# Side-chain substitutions in a minibinder against TsaE

The target is the tRNA threonylcarbamoyladenosine biosynthesis protein TsaE.

Target sequence: MSSRVVAGTDEMEALGRELGAQLRAGDLVVLTGPLGAGKTTLTRGIGEALGVRGPITSPTFVLARTHPALGGGPDLVHVDAYRLGNALELDDLDIDYDTSVVVAEWGHGLIESESSSGSWLEVVIARPEGAGDDFDPSDAPEEPRTVTITGFGPRWKDAFDE

Starting binder sequence: QRRRLTEEEREEIREAVRVQAERFNRLGGEDIDLRLFWEMMSDDFTAEDLRSENFAELLERRAEEMAEDARRYRRLRERRRARQ

Backbone model:
């Protein structure tokens, strides 16, 4: 388990690029956090590192969007499981877990069994306790976030032990 | 480096989000509250976007895309249920 404070949008994208540089075909990243926490921002950084076609925006009602690699690397499949009711709906998306990097927003407790390697990263994005409880859409998205990364399975053994 | 939004700018953002949330619910056939509406798309906008004179236009475009996606998703889900 590794945890850090991320100061703003630029730093969240940079974290995504750092993470994406470690990812390869068959990898699964499960993003957890409240809506608006920076999940798509992190995914945008991952996509940049993988060299995929953009733009990367929240999938929301599309459920899954494939971003083809522009070079020889894996495609990025960006999943939003917030509106999925069960694993059968997930199976209907026909995601190629073996040849893609899959990043799933809201996939916790649903998508982990689909990992082709039996391994995945869990990324939890949280606001500092007590901060940002008030709703105001005019607030800049530059509020600090705490990002916690935990590796599961043989692929990620010891990778985030601090 | 990031300048603070004036209160006038902040109010313009609040108004734009409120207008588009109401429009999204009406045109998309949804009934989501303002917080959920904004939280569904807020990651798509940077602080620079919020400071942009074009923010209302950017928001309208994204909200229209989401409304179309919502209608399409509903049709697909209805088709799936009829298949079962």
């Amino acid at each position: 388990m590794s945890s850090r404070v991320v100061a703003g949008t630029d730093e969240m994208e940079a974290l995504g690029r750092e993470l994406g540089a470690q990812l390869r075909a068959g990898d699964l990243v499960v993003l957890t956090g409240p809506l608006g926490a920076g999940k798509t921002t992190l995914t945008r950084g991952i996509g940049e590192a993988l060299g995929v076609r953009g733009p990367i925006t929240s999938p929301t009602f599309v459920l899954a969007r494939t971003h083809p690699a522009l070079g020889g690397g894996p495609d990025l499949v960006h999943v939003d499981a917030y509106r999925l009711g069960n694993a059968l709906e997930l199976d209907d998306l026909d995601i190629d877990y073996d040849t893609s990097v899959v990043v799933a927003e809201w996939g916790h407790g649903l998508i982990e069994s689909e990992s082709s390697s039996g391994s995945w990263l869990e990324v939890v994005i949280a606001r500092p306790e007590g901060a940002g409880d008030d709703f105001d859409p005019s607030d800049a998205p530059e509020e600090p976030r705490t990002v916690t990364i935990t590796g599961f399975g043989p692929r990620w053994k010891d990778a985030f032990d601090e | 480096q990031r300048r603070r939004l004036t209160e006038e700018e902040r109010e313009e953002i609040r108004e734009a989000v409120r207008v588009q949330a109401e429009r999204f619910n009406r045109l998309g056939g949804e009934d989501i509250d303002l917080r959920l509406f904004w939280e569904m798309m807020s990651d798509d906008f940077t602080a620079e976007d919020l400071r942009s004179e074009n923010f209302a236009e950017l928001l309208e475009r994204r909200a229209e895309e989401m409304a179309e996606d919502a209608r399409r998703y509903r049709r697909l889900r209805e088709r799936r249920r009829a298949r079962q």

All structures and outcomes described here are computed predictions, plausible but unconfirmed by measurement.

Design 1. With p.Tyr73Phe, in the binder's fourth helix, predicted binding is essentially unchanged. Tyr73 lies against target Phe61 and Leu63 and hydrogen-bonds to the backbone of target Arg83. Phenylalanine gives up that bond but touches all three residues, suggesting that the hydroxyl is dispensable. The starting binder remains the current lead.

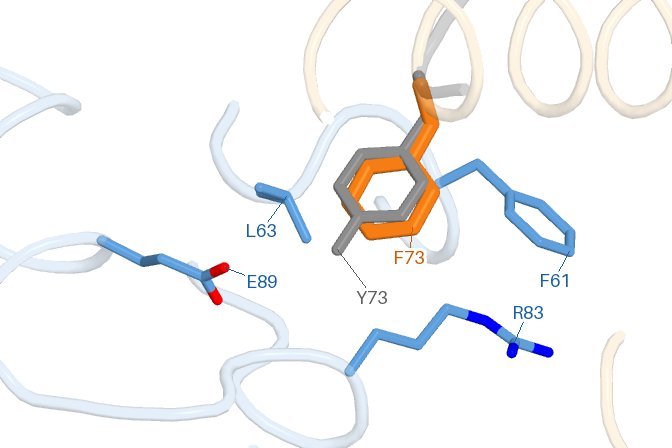
The p.Tyr73Phe site, with the old side chain in gray, the new one in orange, and target Phe61, Leu63, Arg83 and Glu89 in blue. Each close-up shows one of several predicted models, with close polar atoms joined by dashes; the discussion ignores those that don't recur across predictions.

Design 2. The substitution p.Ala47Gln, in helix 3, is computed to be neutral. Alanine only grazes target Ala140, Pro141 and Glu142, whereas the longer glutamine rests against Ala140. That closer contact brings no evident advantage, and alanine stays.

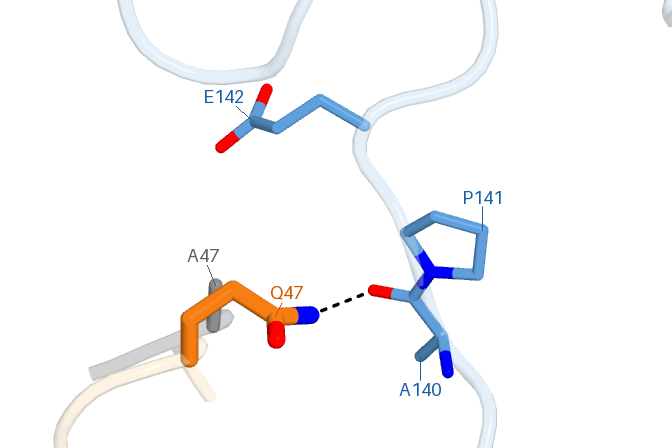
Binder p.Ala47Gln beside target Ala140, Pro141 and Glu142.

Design 3. A binder carrying p.Asp44Ser, in helix 2, is predicted to bind more weakly. Asp44 touches target Thr57 and hydrogen-bonds to both the backbone and side chain of target Ser58. Serine may be too short to do the same, but the variant cannot be placed reliably on the target, so its contacts are unknown. Asp44 is retained.

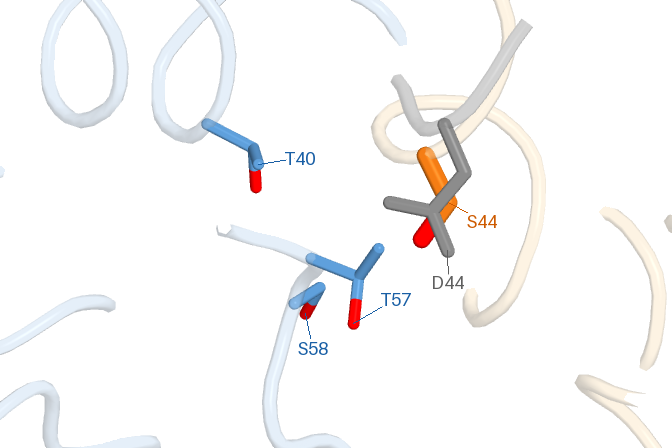
Binder p.Asp44Ser with target Thr40, Thr57 and Ser58.

Design 4. Predicted binding is weaker with p.Arg2Asn + p.Asp43Thr. In the binder's N-terminal loop, Arg2 forms salt bridges with target Asp10 and Glu142, while Asp43 in helix 2 hydrogen-bonds to the backbone of target Gly38, Lys39 and Thr40. Both substitutions remove a charge suited to those partners. No dependable arrangement of the complex emerges, and either could be responsible. Neither is kept.

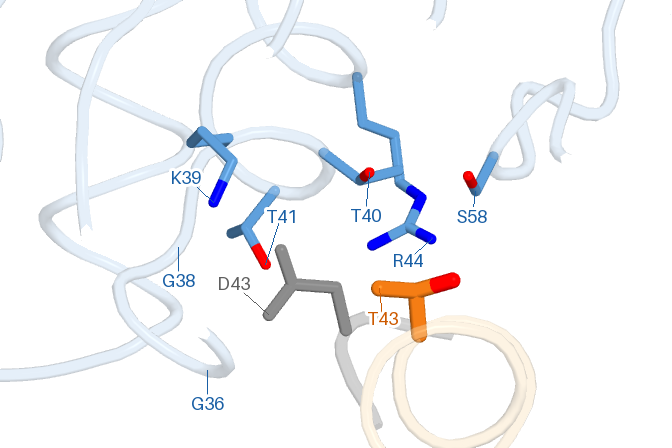
Binder p.Asp43Thr among target residues including Gly36, Gly38, Lys39 and Thr40.

Design 5. With p.Arg4Pro, in the N-terminal loop, predicted binding is much stronger. Arg4 has no consistent partner, and proline itself only brushes target Glu142. Nearby, however, the backbone of binder Leu5 gains a hydrogen bond to Glu142. Binder Arg2 and Ile13 also settle against target Asp10 and Pro137, respectively, although binder Phe24 leaves target Phe61. Proline restricts backbone rotation, so it may hold the loop in a shape that lets its neighbors engage. This becomes the current lead.

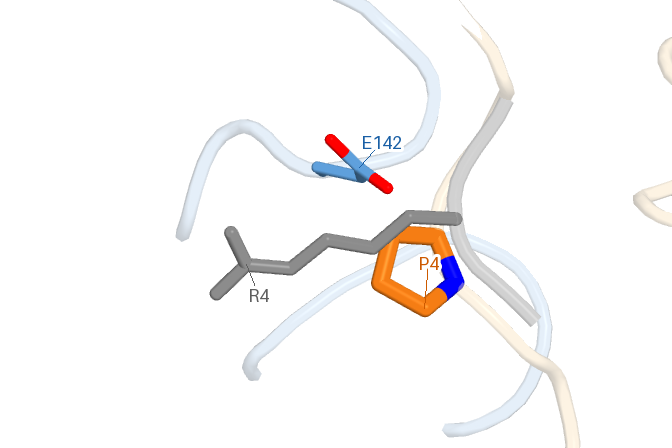
Binder p.Arg4Pro near target Glu142, with the old binder superimposed on the new pose.

Design 6. The pair p.Leu36Glu + p.Ser42Ile, both in helix 2, is computed to be favorable. Binder position 36 makes only marginal contact with target Leu35 before and after. Ser42 scarcely reaches target Gly36, but isoleucine fits against Gly36, Ala140 and Pro141. This added nonpolar contact is a plausible source of the gain, though neither substitution is tested alone. Some contacts lapse, including the hydrogen bond from binder Asp43 to target Thr40. Both substitutions join the current lead.

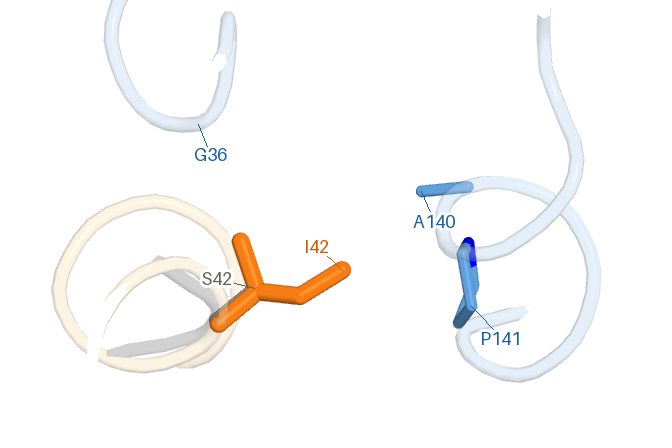
Binder p.Ser42Ile with target Gly36, Ala140 and Pro141.

Design 7. Combining p.Pro4Arg + p.Ile42Gly makes predicted binding much weaker. Neither new residue holds a lasting contact: the packing of Ile42 against target Gly36, Ala140 and Pro141 disappears, and binder Leu5 loses its hold on target Glu142. Design 5 suggests that removing the proline contributes, while glycine may add to the cost by leaving a gap and loosening the helix. The current lead stands.

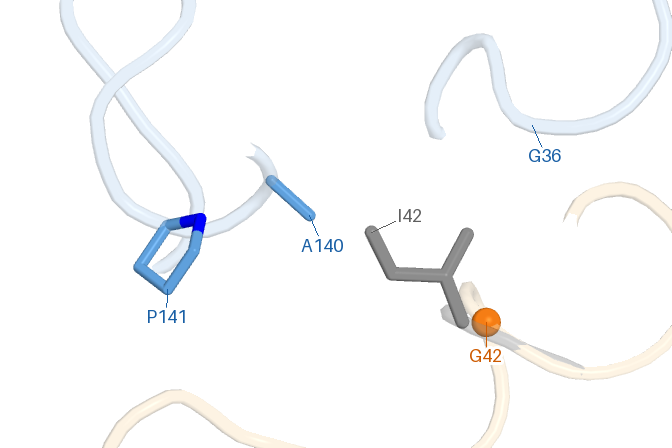
Binder p.Ile42Gly alongside target Gly36, Ala140 and Pro141.

Design 8. The helix 1 substitution p.Ile13Ala is computed to be strongly unfavorable. Isoleucine sits against target Pro137 and Ser138, whereas alanine has no stable partner. Binder Arg10 also loses its hydrogen bond to the Ser138 backbone, and binder Leu5 shifts from target Glu142 to Ser138. A new salt bridge between binder Glu36 and target Arg83 does not compensate. The bulk of Ile13 appears to help seat this target loop, and it is retained.

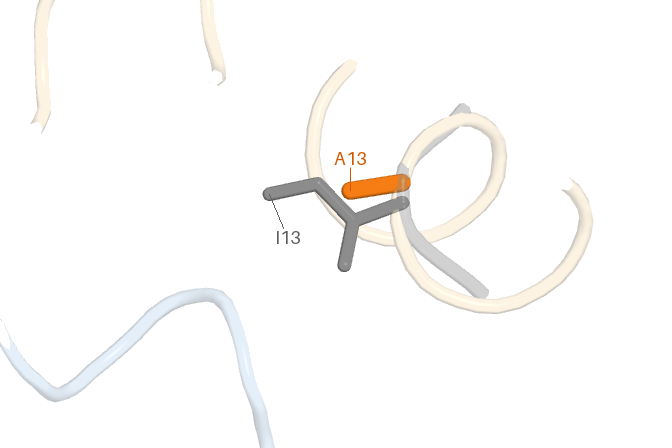
Binder p.Ile13Ala, with the old binder superimposed on the new pose.

Design 9. With p.Val17Met + p.Phe45Met, the binder is predicted to bind far more weakly. Val17, in helix 1, contacts target Pro137, and Phe45, in the loop after helix 2, lightly touches target Thr9 and Arg44. Flexible methionine may be a poor substitute for either a compact branched side chain or a rigid ring. The variant's placement is too uncertain for contacts to explain the result, and both substitutions are dropped.

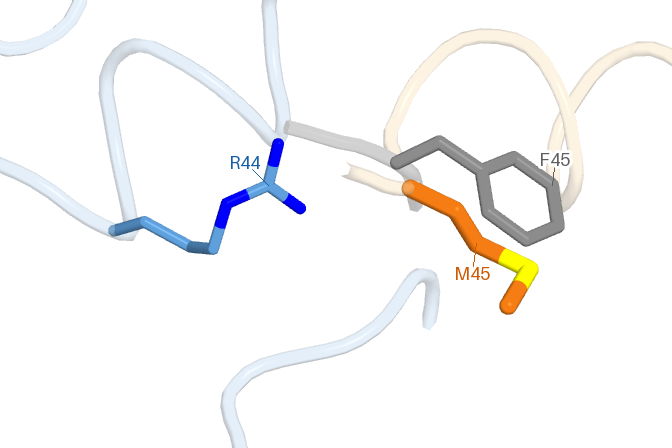
Binder p.Phe45Met next to target Arg44.

Design 10. Predicted binding is much weaker after p.Asp44Glu. Glutamate keeps the contact with target Thr57 and the hydrogen bond to the Ser58 backbone, so the local contacts do not explain the loss. Farther away, binder Leu5 separates from target Glu142, and binder Met66 from target Thr60. The extra methylene may shift how the binder sits. Together with design 3, this suggests a need for aspartate's particular reach, and Asp44 stays.

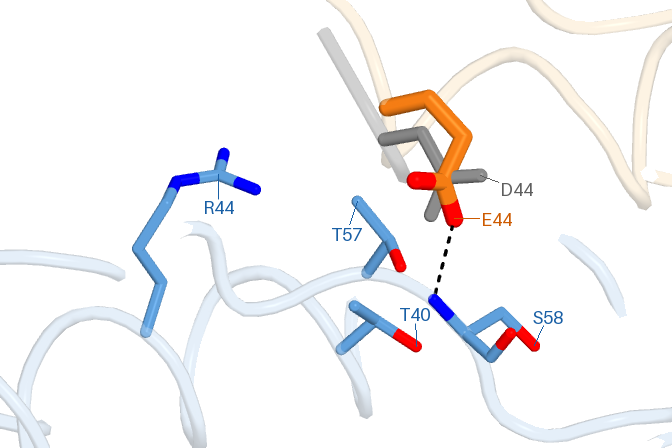
Binder p.Asp44Glu with target Thr40, Arg44, Thr57 and Ser58.

Design 11. In helix 2, p.Asp43Ser is computed to be highly unfavorable. Serine still touches target Thr40 and keeps a main-chain hydrogen bond to target Arg44. It loses aspartate's contacts with target Gly36 and Gly38, along with the hydrogen bonds to the Gly38 and Lys39 backbone. This stretch of TsaE is its P-loop, whose backbone amides normally cradle nucleotide phosphates. A carboxylate probably suits that site much better than a short, neutral hydroxyl. The current lead keeps Asp43.

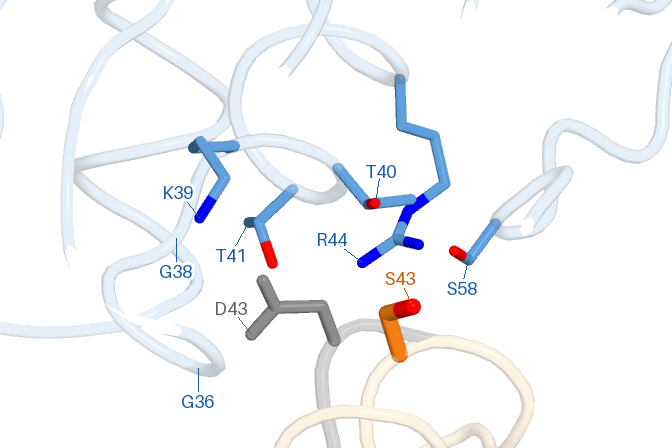
Binder p.Asp43Ser among target residues including Gly36, Gly38, Lys39, Thr40 and Arg44.

Design 12. Introducing p.Arg35Lys into helix 2 leaves predicted binding about the same. Both side chains lie against target Phe135, probably because each offers a long aliphatic stem to the ring. Arginine's guanidinium group seems unnecessary here, but lysine brings no clear benefit and is not adopted.

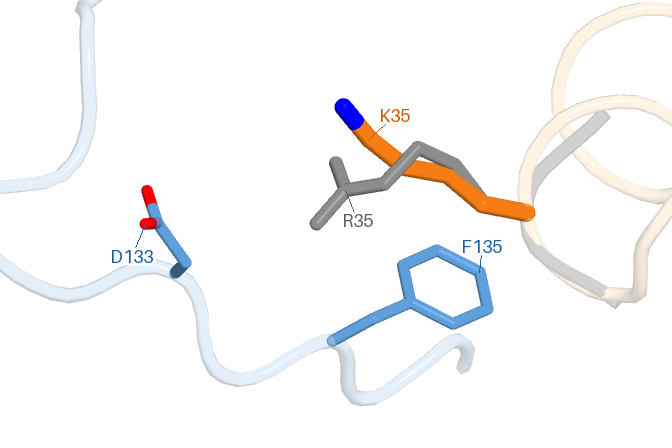
Binder p.Arg35Lys beside target Asp133 and Phe135.

Design 13. A binder carrying p.Asp69Glu, in helix 4, is predicted to bind more tightly. Glutamate preserves the contact with target Val62 and adds a salt bridge to target Arg65, which aspartate is presumably too short to form. Elsewhere, the backbone of binder Phe45 gains a hydrogen bond to target Arg44. The same lengthening that is costly at binder position 44 seems useful where an opposite charge lies just out of reach. This becomes the current lead.

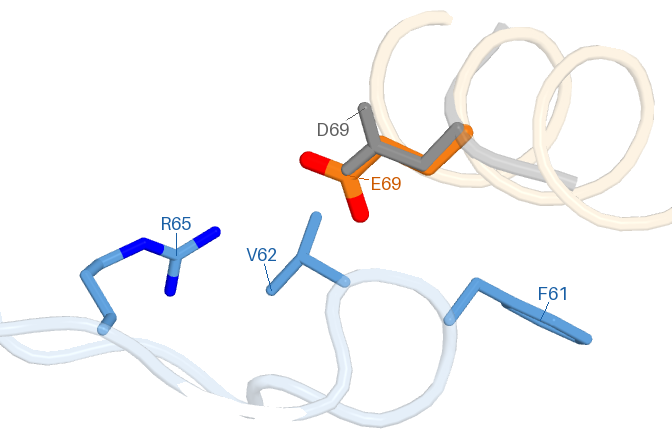
Binder p.Asp69Glu with target Phe61, Val62 and Arg65.

Design 14. The helix 2 pair p.Leu34Lys + p.Ile42Leu is computed to make little difference. Lysine takes over the contact with target Phe135, likely through its hydrocarbon stem, and Leu42 meets target Gly36, Ala140 and Pro141 just as isoleucine does. Both positions appear to tolerate a change of shape if nonpolar contact survives. The current lead is unchanged.

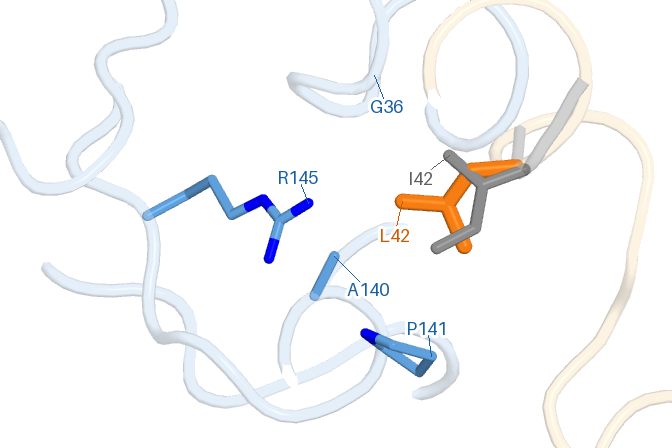
Binder p.Ile42Leu with target Gly36, Ala140, Pro141 and Arg145.

Design 15. With p.Arg51Tyr + p.Arg77Tyr, predicted binding is far weaker. Arg51, in helix 3, forms a salt bridge with target Glu142, and Arg77, in helix 4, forms one with target Glu89. Neutral tyrosine cannot replace either charge pair, a likely reason for the loss. The variant yields no trustworthy pose, however, and the two effects cannot be separated. Both arginines stay.

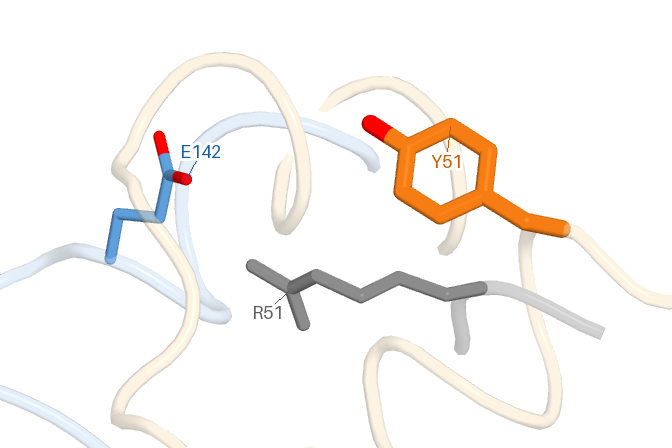
Binder p.Arg51Tyr near target Glu142, with the variant superimposed on the earlier design's pose.

The best binder overall is design 13, which carries p.Arg4Pro + p.Leu36Glu + p.Ser42Ile + p.Asp69Glu and is predicted to bind much more tightly than the starting binder.

Final sequence: QRRPLTEEEREEIREAVRVQAERFNRLGGEDIDLREFWEMMIDDFTAEDLRSENFAELLERRAEEMAEEARRYRRLRERRRARQ

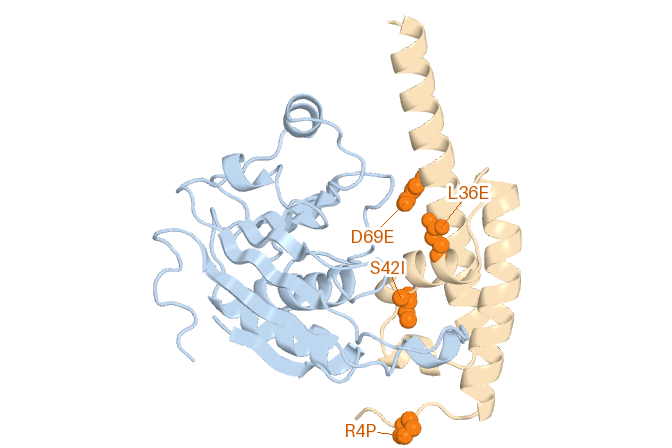
The whole final complex, with the target in pale blue, the binder in pale orange, and side chains that differ from the start as orange spheres.

The predictions favor a binder anchored by two aspartates: Asp43 at the backbone of target Gly38 and Lys39, and Asp44 at target Thr57 and Ser58. They also favor nonpolar cover along the target loop from Phe135 to Pro141, supplied by binder Ile13, Val17, Trp38 and an isoleucine or leucine at position 42. Proline at binder position 4 appears to help the Leu5 backbone meet target Glu142.

In helix 4, the modelled interface sets binder Met66, Ala70 and an aromatic ring at position 73 against target Phe61. Long charged side chains complete it, with binder Glu69, Arg51 and Arg77 pairing with target Arg65, Glu142 and Glu89, respectively, and binder Arg10 and Arg14 with target Asp136.

Binder positions 34, 35 and 47 accept the alternatives tried. The predictions argue against shrinking Ile13, replacing either anchoring aspartate with serine, or lengthening Asp44. On the less direct evidence of paired substitutions, they also discourage glycine at 42, methionines at 17 and 45, and removing the arginines that face the target's acidic residues.